The binder covered a mostly helical surface near the N-terminus of a bacterial NADPH-dependent 7-cyano-7-deazaguanine reductase. Leucines, alanines, methionines and aromatic rings lay along this surface among charged side chains, and an adjoining loop offered both nonpolar and charged groups. The binder was a 69-residue miniprotein that faced the target with its second, third and fourth helices.

Target sequence: MTEQERQALAEKLAALREEALAHTEQALAYMARFGVRPEGRIQPFLPPEARQQHIDRLPYEHAVRQVVVYETEPGEFSAVCPFSGLPDYGVLRIEYVPGSWILELKSLKYYIVSWRNIGAAQEDLTAIIYQDLMRHLEDPEYLRVITVYNVRGGIRTTCTIDSREQGR

Starting binder sequence: SKDEEKLKELIKLLKEKGISEQIIKIVKFMFEEGESFRIILYFLIFNNMDGFISEDDLIDIAYVILKNQ

The two are predicted to dock like this:
Amino acid sequence: MTEQERQALAEKLAALREEALAHTEQALAYMARFGVRPEGRIQPFLPPEARQQHIDRLPYEHAVRQVVVYETEPGEFSAVCPFSGLPDYGVLRIEYVPGSWILELKSLKYYIVSWRNIGAAQEDLTAIIYQDLMRHLEDPEYLRVITVYNVRGGIRTTCTIDSREQGR
Amino acid sequence: SKDEEKLKELIKLLKEKGISEQIIKIVKFMFEEGESFRIILYFLIFNNMDGFISEDDLIDIAYVILKNQ
């Protein structure tokens, strides 16, 4: 393989990962046919308390209002389904308008990755992530947290929490 | 056949990359069932969602599957 061919495949890898996600159900069916249990691939999952507790933040000292969006690449957000012991993959999207603080991206990335070995239902981890981010941001004009898990059985599951809809 | 030679090359690469014999058996079965190499690649990418195989190794696998297609 030439360096040009390697580079071309590296550039296509994100698209190939997305295409593979559309075939998750078929992959699981083949594993089931061979009696392949995820036991050799399931690591013991940890409780939510084991996640990284701290996210660095930086002062936002400008009067201008901006919407900040952090979004993982497809398939880069992951946690463990506590019922099956199998990983779920998808997207985490964070939208906010800063008050006093912005989230430091490198620290946020490590926080997001810290979820990989944690067992939690999507609804629970979405709530916990929202609460963690709100605590670190303190006074955002708004915060919106969205998780999207990849298609399973023909269903894509989206969980959304928006601070503008809280406190009613 | 040409497809059978590609499968042999793929299986050798998967063993070198440390892919489990259980997964390799599934790949062989998918080929015998008439699944395209593209579908086999999707299966291997799915099996790697936890990052067991490095991105460089995944690129090597994709090359073997996609070359001459």
């Amino acid at each position: 393989m030439t360096e040009q061919e390697r580079q071309a495949l590296a550039e296509k890898l994100a698209a190939l990962r997305e295409e593979a996600l559309a075939h998750t159900e078929q992959a699981l069916a083949y594993m089931a046919r061979f009696g392949v249990r995820p036991e050799g691939r399931i690591q013991p999952f940890l409780p939510p308390e084991a996640r990284q507790q701290h996210i660095d933040r930086l002062p936002y000292e400008h009067a201008v209002r901006q919407v900040v969006v952090y979004e993982t690449e497809p398939g880069e957000f992951s946690a463990v389904c506590p019922f099956s012991g199998l990983p779920d993959y998808g997207v985490l999207r964070i939208e906010y308008v800063p008050g006093s603080w912005i989230l430091e991206l490198k620290s946020l990335k490590y926080y997001i990755v810290s979820w990989r070995n944690i067992g939690a239902a999507q609804e629970d981890l979405t709530a916990i992530i929202y609460q963690d981010l709100m605590r670190h941001l303190e006074d955002p004009e708004y915060l919106r947290v969205i998780t999207v898990y990849n298609v399973r059985g023909g269903i894509r599951t989206t969980c959304t929490i928006d601070s503008r809809e809280q406190g009613r | 056949s040409k497809d059978e030679e590609k499968l042999k090359e793929l299986i050798k690469l998967l063993k070198e990359k440390g892919i489990s014999e259980q997964i390799i058996k599934i790949v062989k079965f998918m080929f015998e069932e008439g699944e395209s190499f593209r579908i086999i690649l999707y299966f291997l990418i799915f099996n790697n969602m936890d990052g067991f195989i490095s991105e460089d190794d995944l690129i090597d696998i994709a090359y073997v599957i996609l070359k001459n297609q």

All structures and binding effects described here were computed, not measured. In each round, a script mutated the best binder so far, called the reference.

## Round 1: F52K

F52K gave a large predicted improvement on the starting design. Neither the original phenylalanine nor the new lysine, in a binder loop, held a steady contact with the target, although binder Phe46 gained one with target Ile42. Lysine may have suited an exposed position better, but the contacts did not explain so large a gain. This variant became the reference.

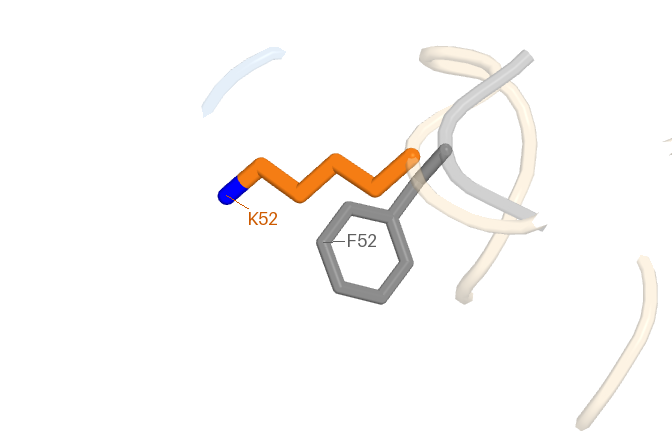
F52K, with no target residue near enough to draw; close-ups show old side chains in gray, new ones in orange and target residues in blue. Here and below, any dashes link polar atoms that lie close in one sampled model; the text goes by what most predictions agree on, which may be fewer bonds.

## Round 2: F43L, M49F, D60Q

With F43L, M49F and D60Q, predicted binding went down. In binder helix 3, Leu43 retained target Ala27 but no longer reached Met31, and Phe49 only grazed target Ile42, whereas methionine had rested against Leu21. In helix 4, neutral Gln60 gave up the salt bridge to target Arg6. Binder Glu55 also lost its bridge to target Arg17. Any of these losses could have contributed, and the mutations were dropped.

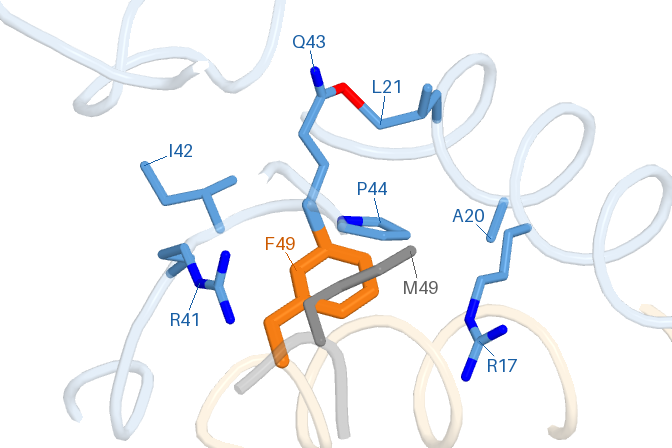
M49F beside target Arg17, Leu21 and Ile42.

## Round 3: N47M, A62I

Swapping in N47M and A62I produced a binder predicted to be stronger. Met47, in helix 3, stayed against target Met31 but surrendered asparagine's hydrogen bond to target Arg41. In helix 4, Ala62 had scarcely reached target Leu9, whereas Ile62 met both Leu9 and Leu16, plausibly filling a hydrophobic gap.

Binder Asn48 and Met49 also gained contacts with target Arg17, as did binder Asp50 with target Pro38. Binder Glu35 lost its packing against target Tyr30, and binder Asp56 its salt bridge to target Arg6. Both mutations were carried forward, their separate contributions unresolved.

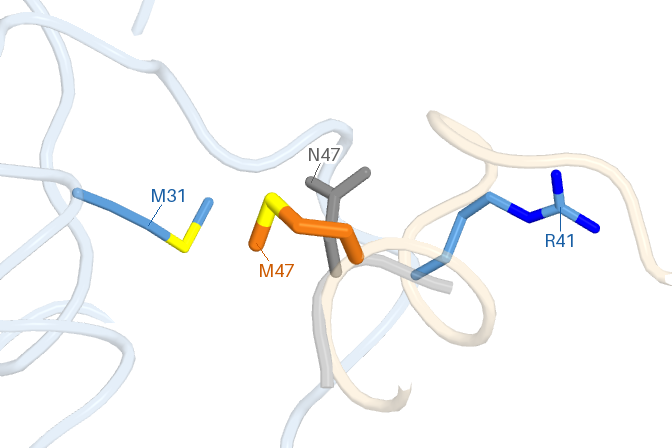
N47M beside target Met31 and Arg41.

## Round 4: F29V, Y63H

Compared with the reference, the binder carrying F29V and Y63H showed essentially no change in predicted affinity. Phe29, in helix 2, had spanned target Tyr30, Arg33 and Phe34, of which valine reached only Phe34. His63, in helix 4, kept target Met1 but lost Leu9, and binder Phe43 lost target Met31. New polar bonds from binder Glu33 to target Tyr30 and Arg33 may have compensated. The reference was retained.

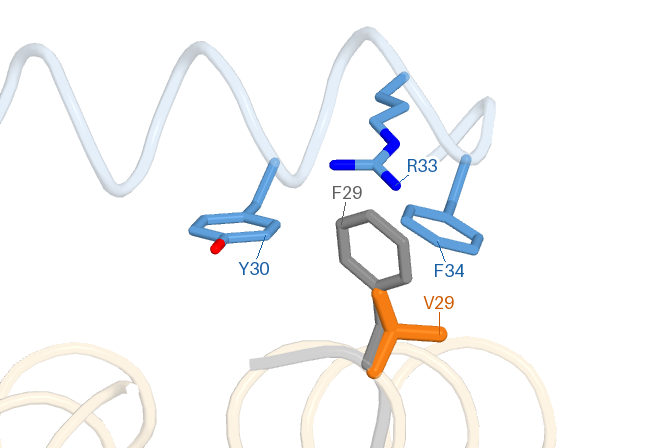
F29V with target Tyr30, Arg33 and Phe34.

## Round 5: K25E

K25E brought no appreciable change from the reference in modelled binding. Lysine and glutamate at this helix 2 position both lay against target Phe34. That contact probably relied on the methylene groups common to both side chains, leaving the terminal charge unimportant. The mutation was not kept.

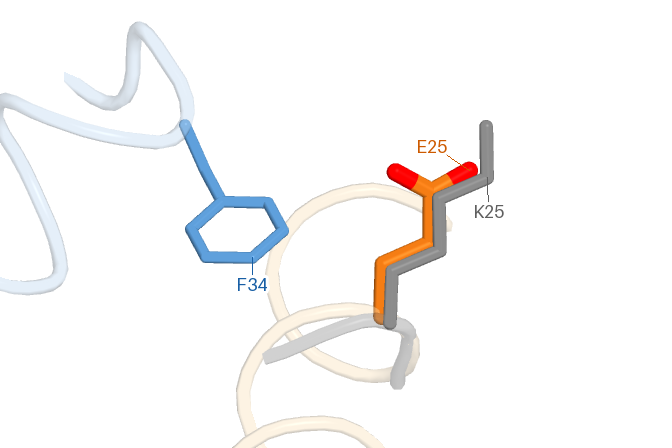
K25E next to target Phe34.

## Round 6: I26W, Y42H, I62W

With I26W, Y42H and I62W, predicted binding fell sharply. In the reference, binder Ile26 had touched target Tyr30 and Phe34, and binder Ile62 target Leu9 and Leu16. Binder Tyr42 had hydrogen-bonded to target Glu19 while covering Ala20 and His23. The variant could not be placed reliably, so its contacts were unknown. Tryptophan may have been too bulky for either isoleucine site, but the histidine could also have been responsible. All three were discarded.

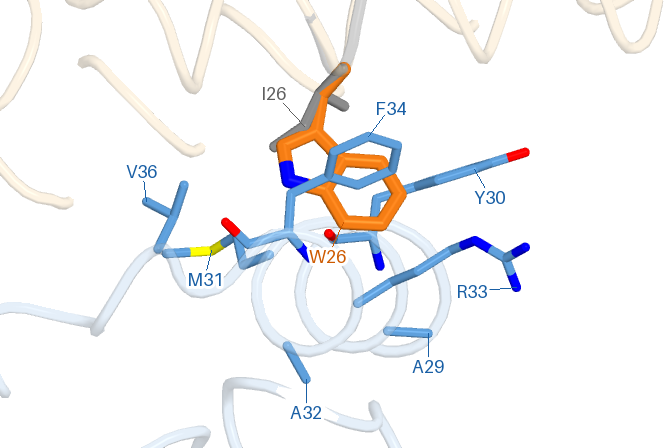
I26W laid onto the earlier design's pose, near target Tyr30, Met31, Phe34 and Val36.

## Round 7: I39P, K52Q

Introducing I39P and K52Q left the binder weaker in the prediction. Pro39 lost isoleucine's contact with target His23 and, lacking a backbone amide hydrogen, may have disturbed helix 3. In the current reference, binder Lys52 reached the target loop, touching Val36, hydrogen-bonding to the Arg37 backbone and forming a salt bridge with Glu39. Glutamine kept the backbone bond and touched Glu39 without pairing charges.

Binder Glu35 also lost its hydrogen bond to target Tyr30, and binder Phe43 its contact with target Met31, while binder Asp50 gained a backbone bond to target Arg41. Neither mutation was retained.

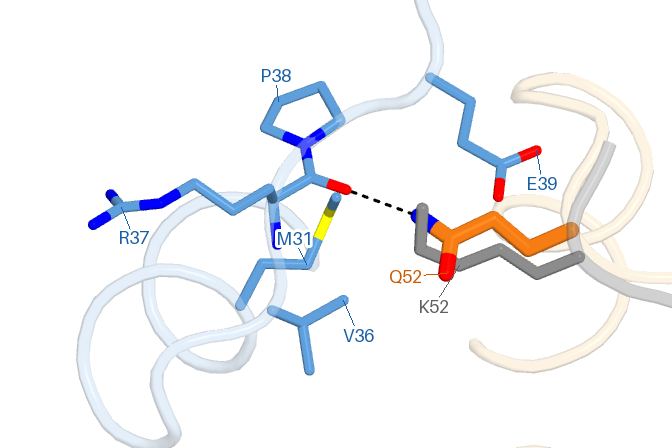
K52Q beside target Val36, Arg37 and Glu39.

## Round 8: M30Q

Relative to the reference, the M30Q binder showed about the same computed affinity. Glutamine, similar to methionine in length, preserved the contact from helix 2 to target Tyr30, suggesting that this site tolerated a polar group. Binder Asp56 regained its salt bridge to target Arg6, while binder Ile39 and Phe43 lost target His23 and Met31, respectively. The reference stood.

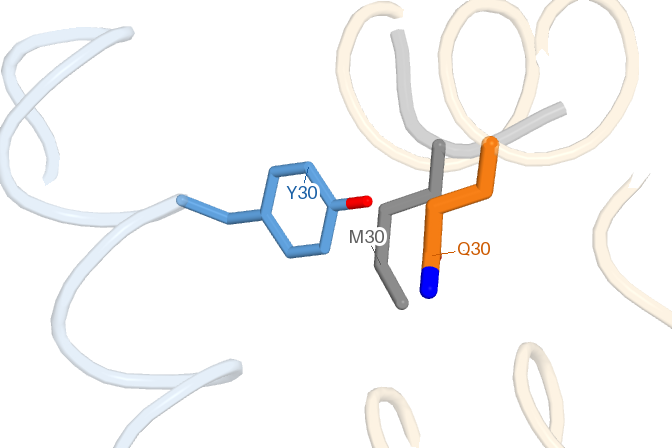
M30Q next to target Tyr30.

## Round 9: Y63H

Y63H, now tested alone, made no real difference to predicted binding. The smaller ring again kept target Met1 and lost Leu9, and binder Ile39 lost touch with target His23. The tyrosine's contact with Leu9 appeared dispensable, perhaps because binder Ile59 and Ile62 also covered that residue. Tyr63 stayed in the reference.

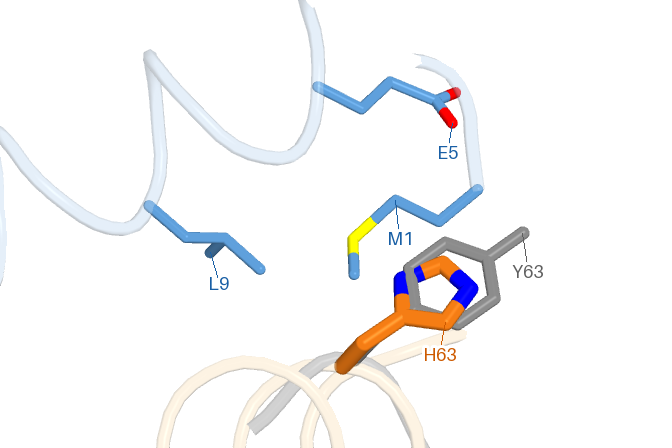
Y63H with target Met1, Glu5 and Leu9.

## Round 10: F46K, I59F

With F46K and I59F, modelled binding declined. Phe46, in helix 3, had nestled among target Thr24, Ala27, Leu28, Met31 and Ile42. Lysine hydrogen-bonded to Thr24 and reached Ala20 but abandoned Leu28 and Met31, and placing its charge in this largely nonpolar patch was probably costly. In helix 4, Phe59 exchanged target Met1 for Leu13, while binder Glu55 lost both Leu13 and its salt bridge to target Arg17, possibly through crowding. Either mutation could have caused the decline, and both were dropped.

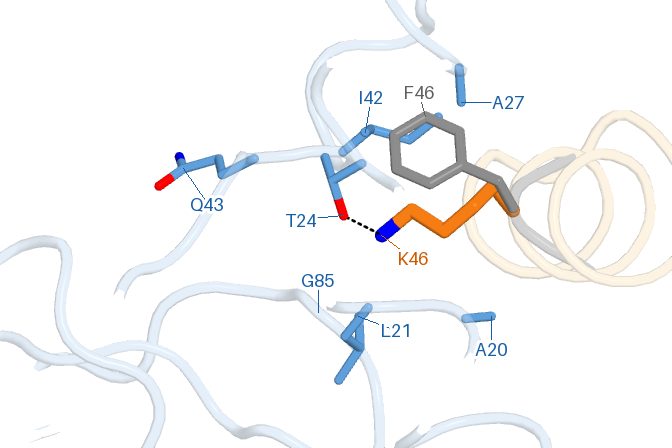
F46K among target Ala20, Thr24, Ala27 and Ile42.

## Round 11: F29A, K52Y

After F29A and K52Y were swapped in, the binder was predicted to bind much like the reference. Ala29 touched only target Phe34 and, as in round 4, binder Glu33 picked up target Tyr30 and Arg33 while binder Phe43 lost target Met31. Tyr52 lay against target Val36 and Glu39 and kept the bond to the Arg37 backbone. Lysine's salt bridge therefore seemed replaceable when the other loop contacts survived. Neither mutation was adopted.

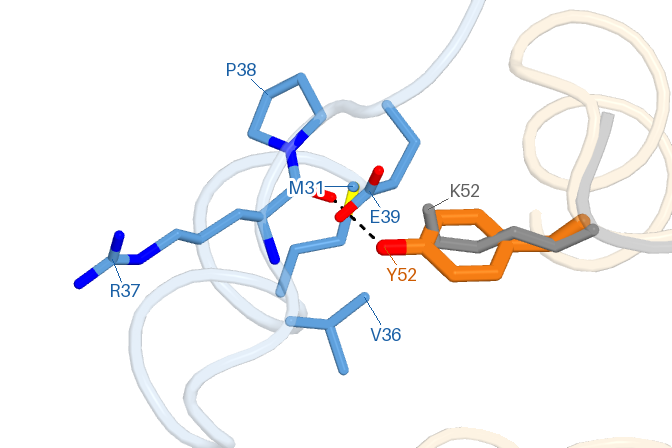
K52Y beside target Val36, Arg37 and Glu39.

## Round 12: I26N, M30Y

Against the reference, the binder carrying I26N and M30Y showed a large loss of predicted affinity. Both original helix 2 residues had leaned on target Tyr30, and Ile26 on target Phe34 as well. No trustworthy arrangement of the new complex emerged. Asparagine may have been too polar for this aromatic surface, or the added tyrosine too large, but the two effects could not be separated. The reference was unchanged.

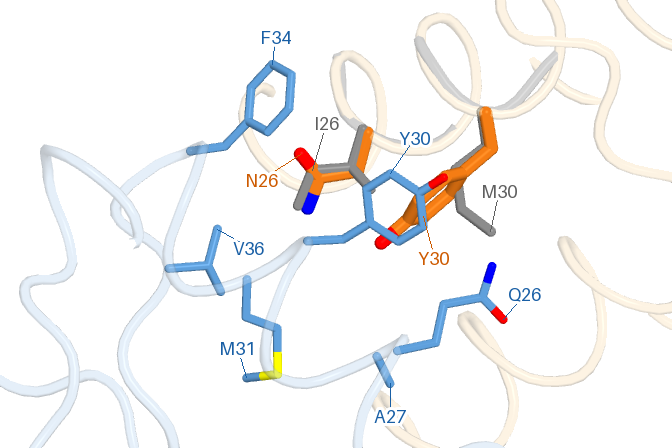
I26N and M30Y laid onto the earlier design's pose, near target Tyr30, Met31 and Phe34.

## Round 13: F46R, M49W

F46R with M49W was a predicted regression from the reference. Arg46 hydrogen-bonded to the backbone of target Ile42, but of phenylalanine's broad nonpolar footprint it preserved only target Ala27. One helical turn along, Trp49 kept target Arg17 and Leu21 and traded Ile42 for Ala20. Binder Phe43 lost target Met31. As in round 10, a positive charge seemed ill suited to binder position 46, although neither round tested it alone. Both mutations were set aside.

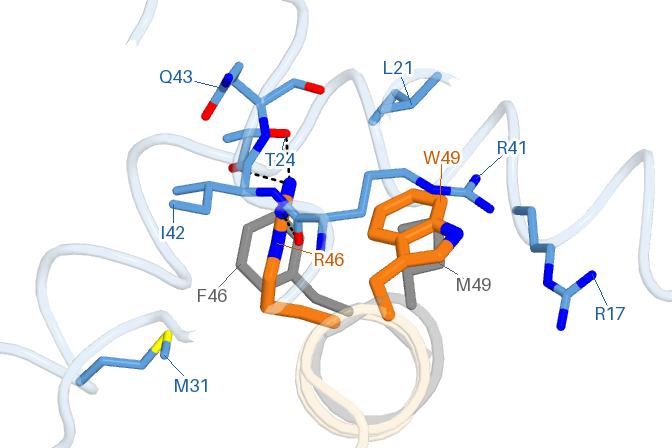
F46R and M49W with target Arg17, Leu21, Thr24, Met31 and Ile42.

## Round 14: M49D, K52N, I62V

With M49D, K52N and I62V, computed binding dropped steeply. Asp49 formed a salt bridge with target Arg17 but gave up methionine's contacts with target Leu21 and Ile42. Asn52 merely brushed target Glu39, and Val62 only skimmed target Leu9, Leu13 and Leu16. Several other contacts shifted in both directions. Shortening three side chains probably loosened separate parts of the interface at once, and none of the mutations was kept.

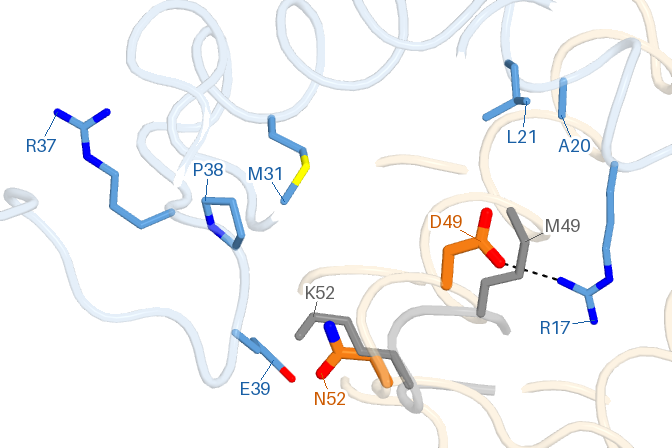
M49D and K52N with target Arg17, Leu21, Arg37 and Glu39.

## Round 15: Y42Q, K52E

Substituting Y42Q and K52E yielded a binder expected to be far weaker. Gln42, in helix 3, preserved the hydrogen bond to target Glu19 and the contacts with Ala20 and His23, though it offered less surface than a ring. Glu52 still touched target Glu39 but lost the salt bridge, the Arg37 backbone bond and the Val36 contact. Binder Ile39 also lost target His23. Repulsion between binder Glu52 and target Glu39 was a plausible cause, but a cost from removing the tyrosine could not be excluded. The variant was discarded.

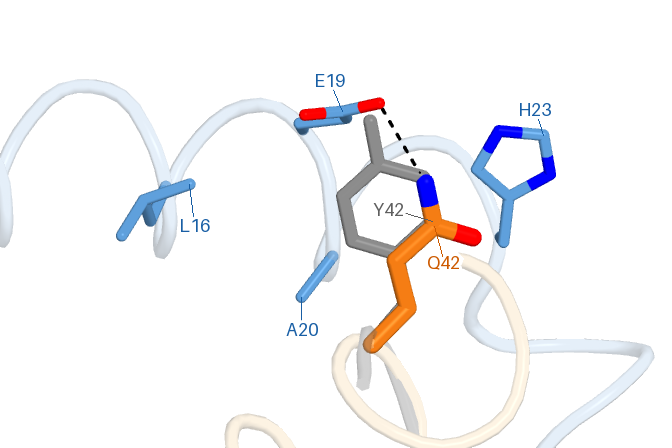
Y42Q with target Leu16, Glu19, Ala20 and His23.

## Round 16: M30N, M49E, D50R

In comparison with the reference, the binder carrying M30N, M49E and D50R showed a severe loss of modelled affinity. Binder Met30 had contacted target Tyr30, and binder Met49 target Arg17, Leu21 and Ile42. Binder Asp50 had sat against target Pro38, Glu39 and Ile42, hydrogen-bonding to the Glu39 backbone. The variant's placement was too uncertain to assign contacts. An acid at position 49 may again have removed useful nonpolar surface, and arginine may have fitted the target loop poorly. None was carried forward.

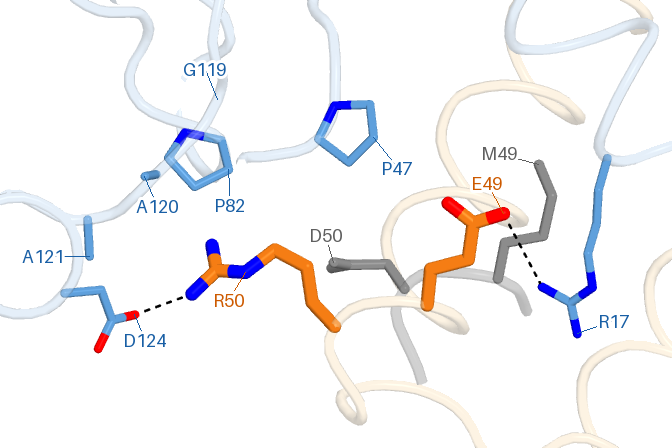
D50R and M49E, with target residues including Arg17, Pro47, Pro82 and Asp124.

## Round 17: F43L, F46Y, N48E

F43L, F46Y and N48E, all in helix 3, gave a predicted improvement on the reference. Glu48 turned asparagine's hydrogen bond with target Arg17 into a salt bridge. Tyr46 held an aromatic ring against target Thr24, Ala27, Leu28 and Met31, though it lost Ile42, and Leu43 kept Ala27 without Met31. Binder Glu35 regained its packing against target Tyr30, while binder Ile39 and Leu58 lost target His23 and Leu13, respectively.

The new charge pair, made without sacrificing binder Met49, may have outweighed the lost packing, but no variant isolated it. All three mutations were kept.

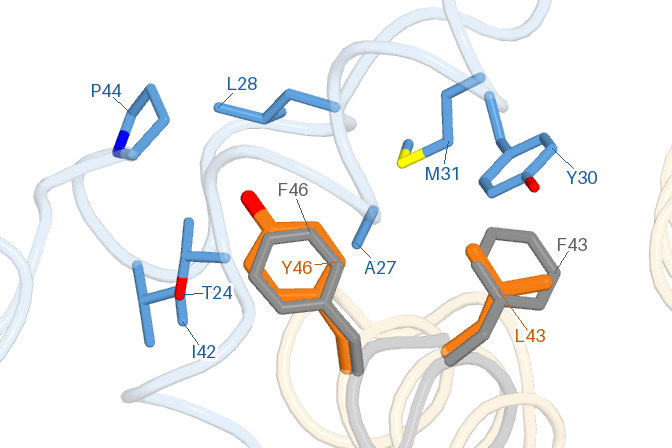
F46Y and F43L among target Thr24, Ala27, Leu28, Met31 and Ile42.

## The final design

The round 17 variant was the best overall. It carried F43L, F46Y, N47M, N48E, F52K and A62I, had a confidently modelled interface and was predicted to bind far better than the starting design.

Final binder sequence: SKDEEKLKELIKLLKEKGISEQIIKIVKFMFEEGESFRIILYLLIYMEMDGKISEDDLIDIIYVILKNQ

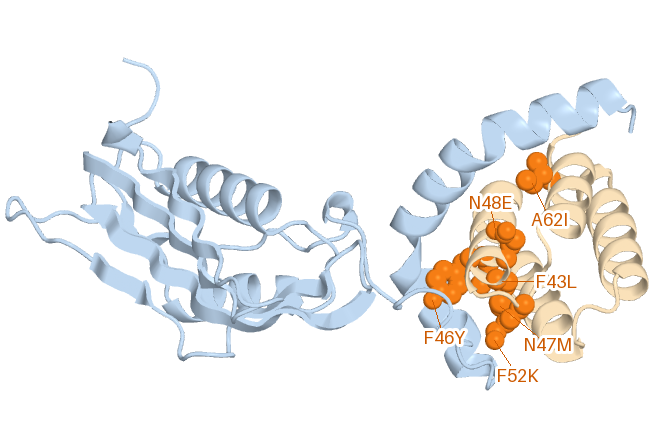
The whole final complex, with the target pale blue, the binder pale orange and side chains that differ from the start as orange spheres.

## What the predictions favored

The predictions favored hydrophobic coverage of the target helices, although most assignments to single positions were inferred from combined mutations. The preferred binder had phenylalanine or tyrosine at 46 against target Thr24, Ala27, Leu28 and Met31, and methionine at 49 against target Leu21 and Ile42. It placed Ile59 and Ile62 around target Leu9, Ile26 against target Tyr30 and Phe34, Tyr42 over target Glu19 and His23, and Met47 on target Met31.

Around this core, the favored charges complemented the target: binder Glu48 and Glu55 faced target Arg17, binder Asp56 and Asp60 faced target Arg6, and binder Lys52 faced target Glu39, with binder Asp50 holding the backbone of the same loop. Lys52 was the only gain traced to a single mutation, although tyrosine appeared to serve there too. Binder positions 25, 29, 30 and 63 were more permissive, accepting glutamate, a small nonpolar residue, glutamine and histidine, respectively.

The predictions disfavored binders with a positive charge at 46, an acid or bulky ring at 49, arginine at 50, or glutamate, asparagine or glutamine at 52. Variants with proline in helix 3, a replacement for Tyr42, tryptophan or asparagine at 26, or tryptophan or valine at 62 also fared poorly.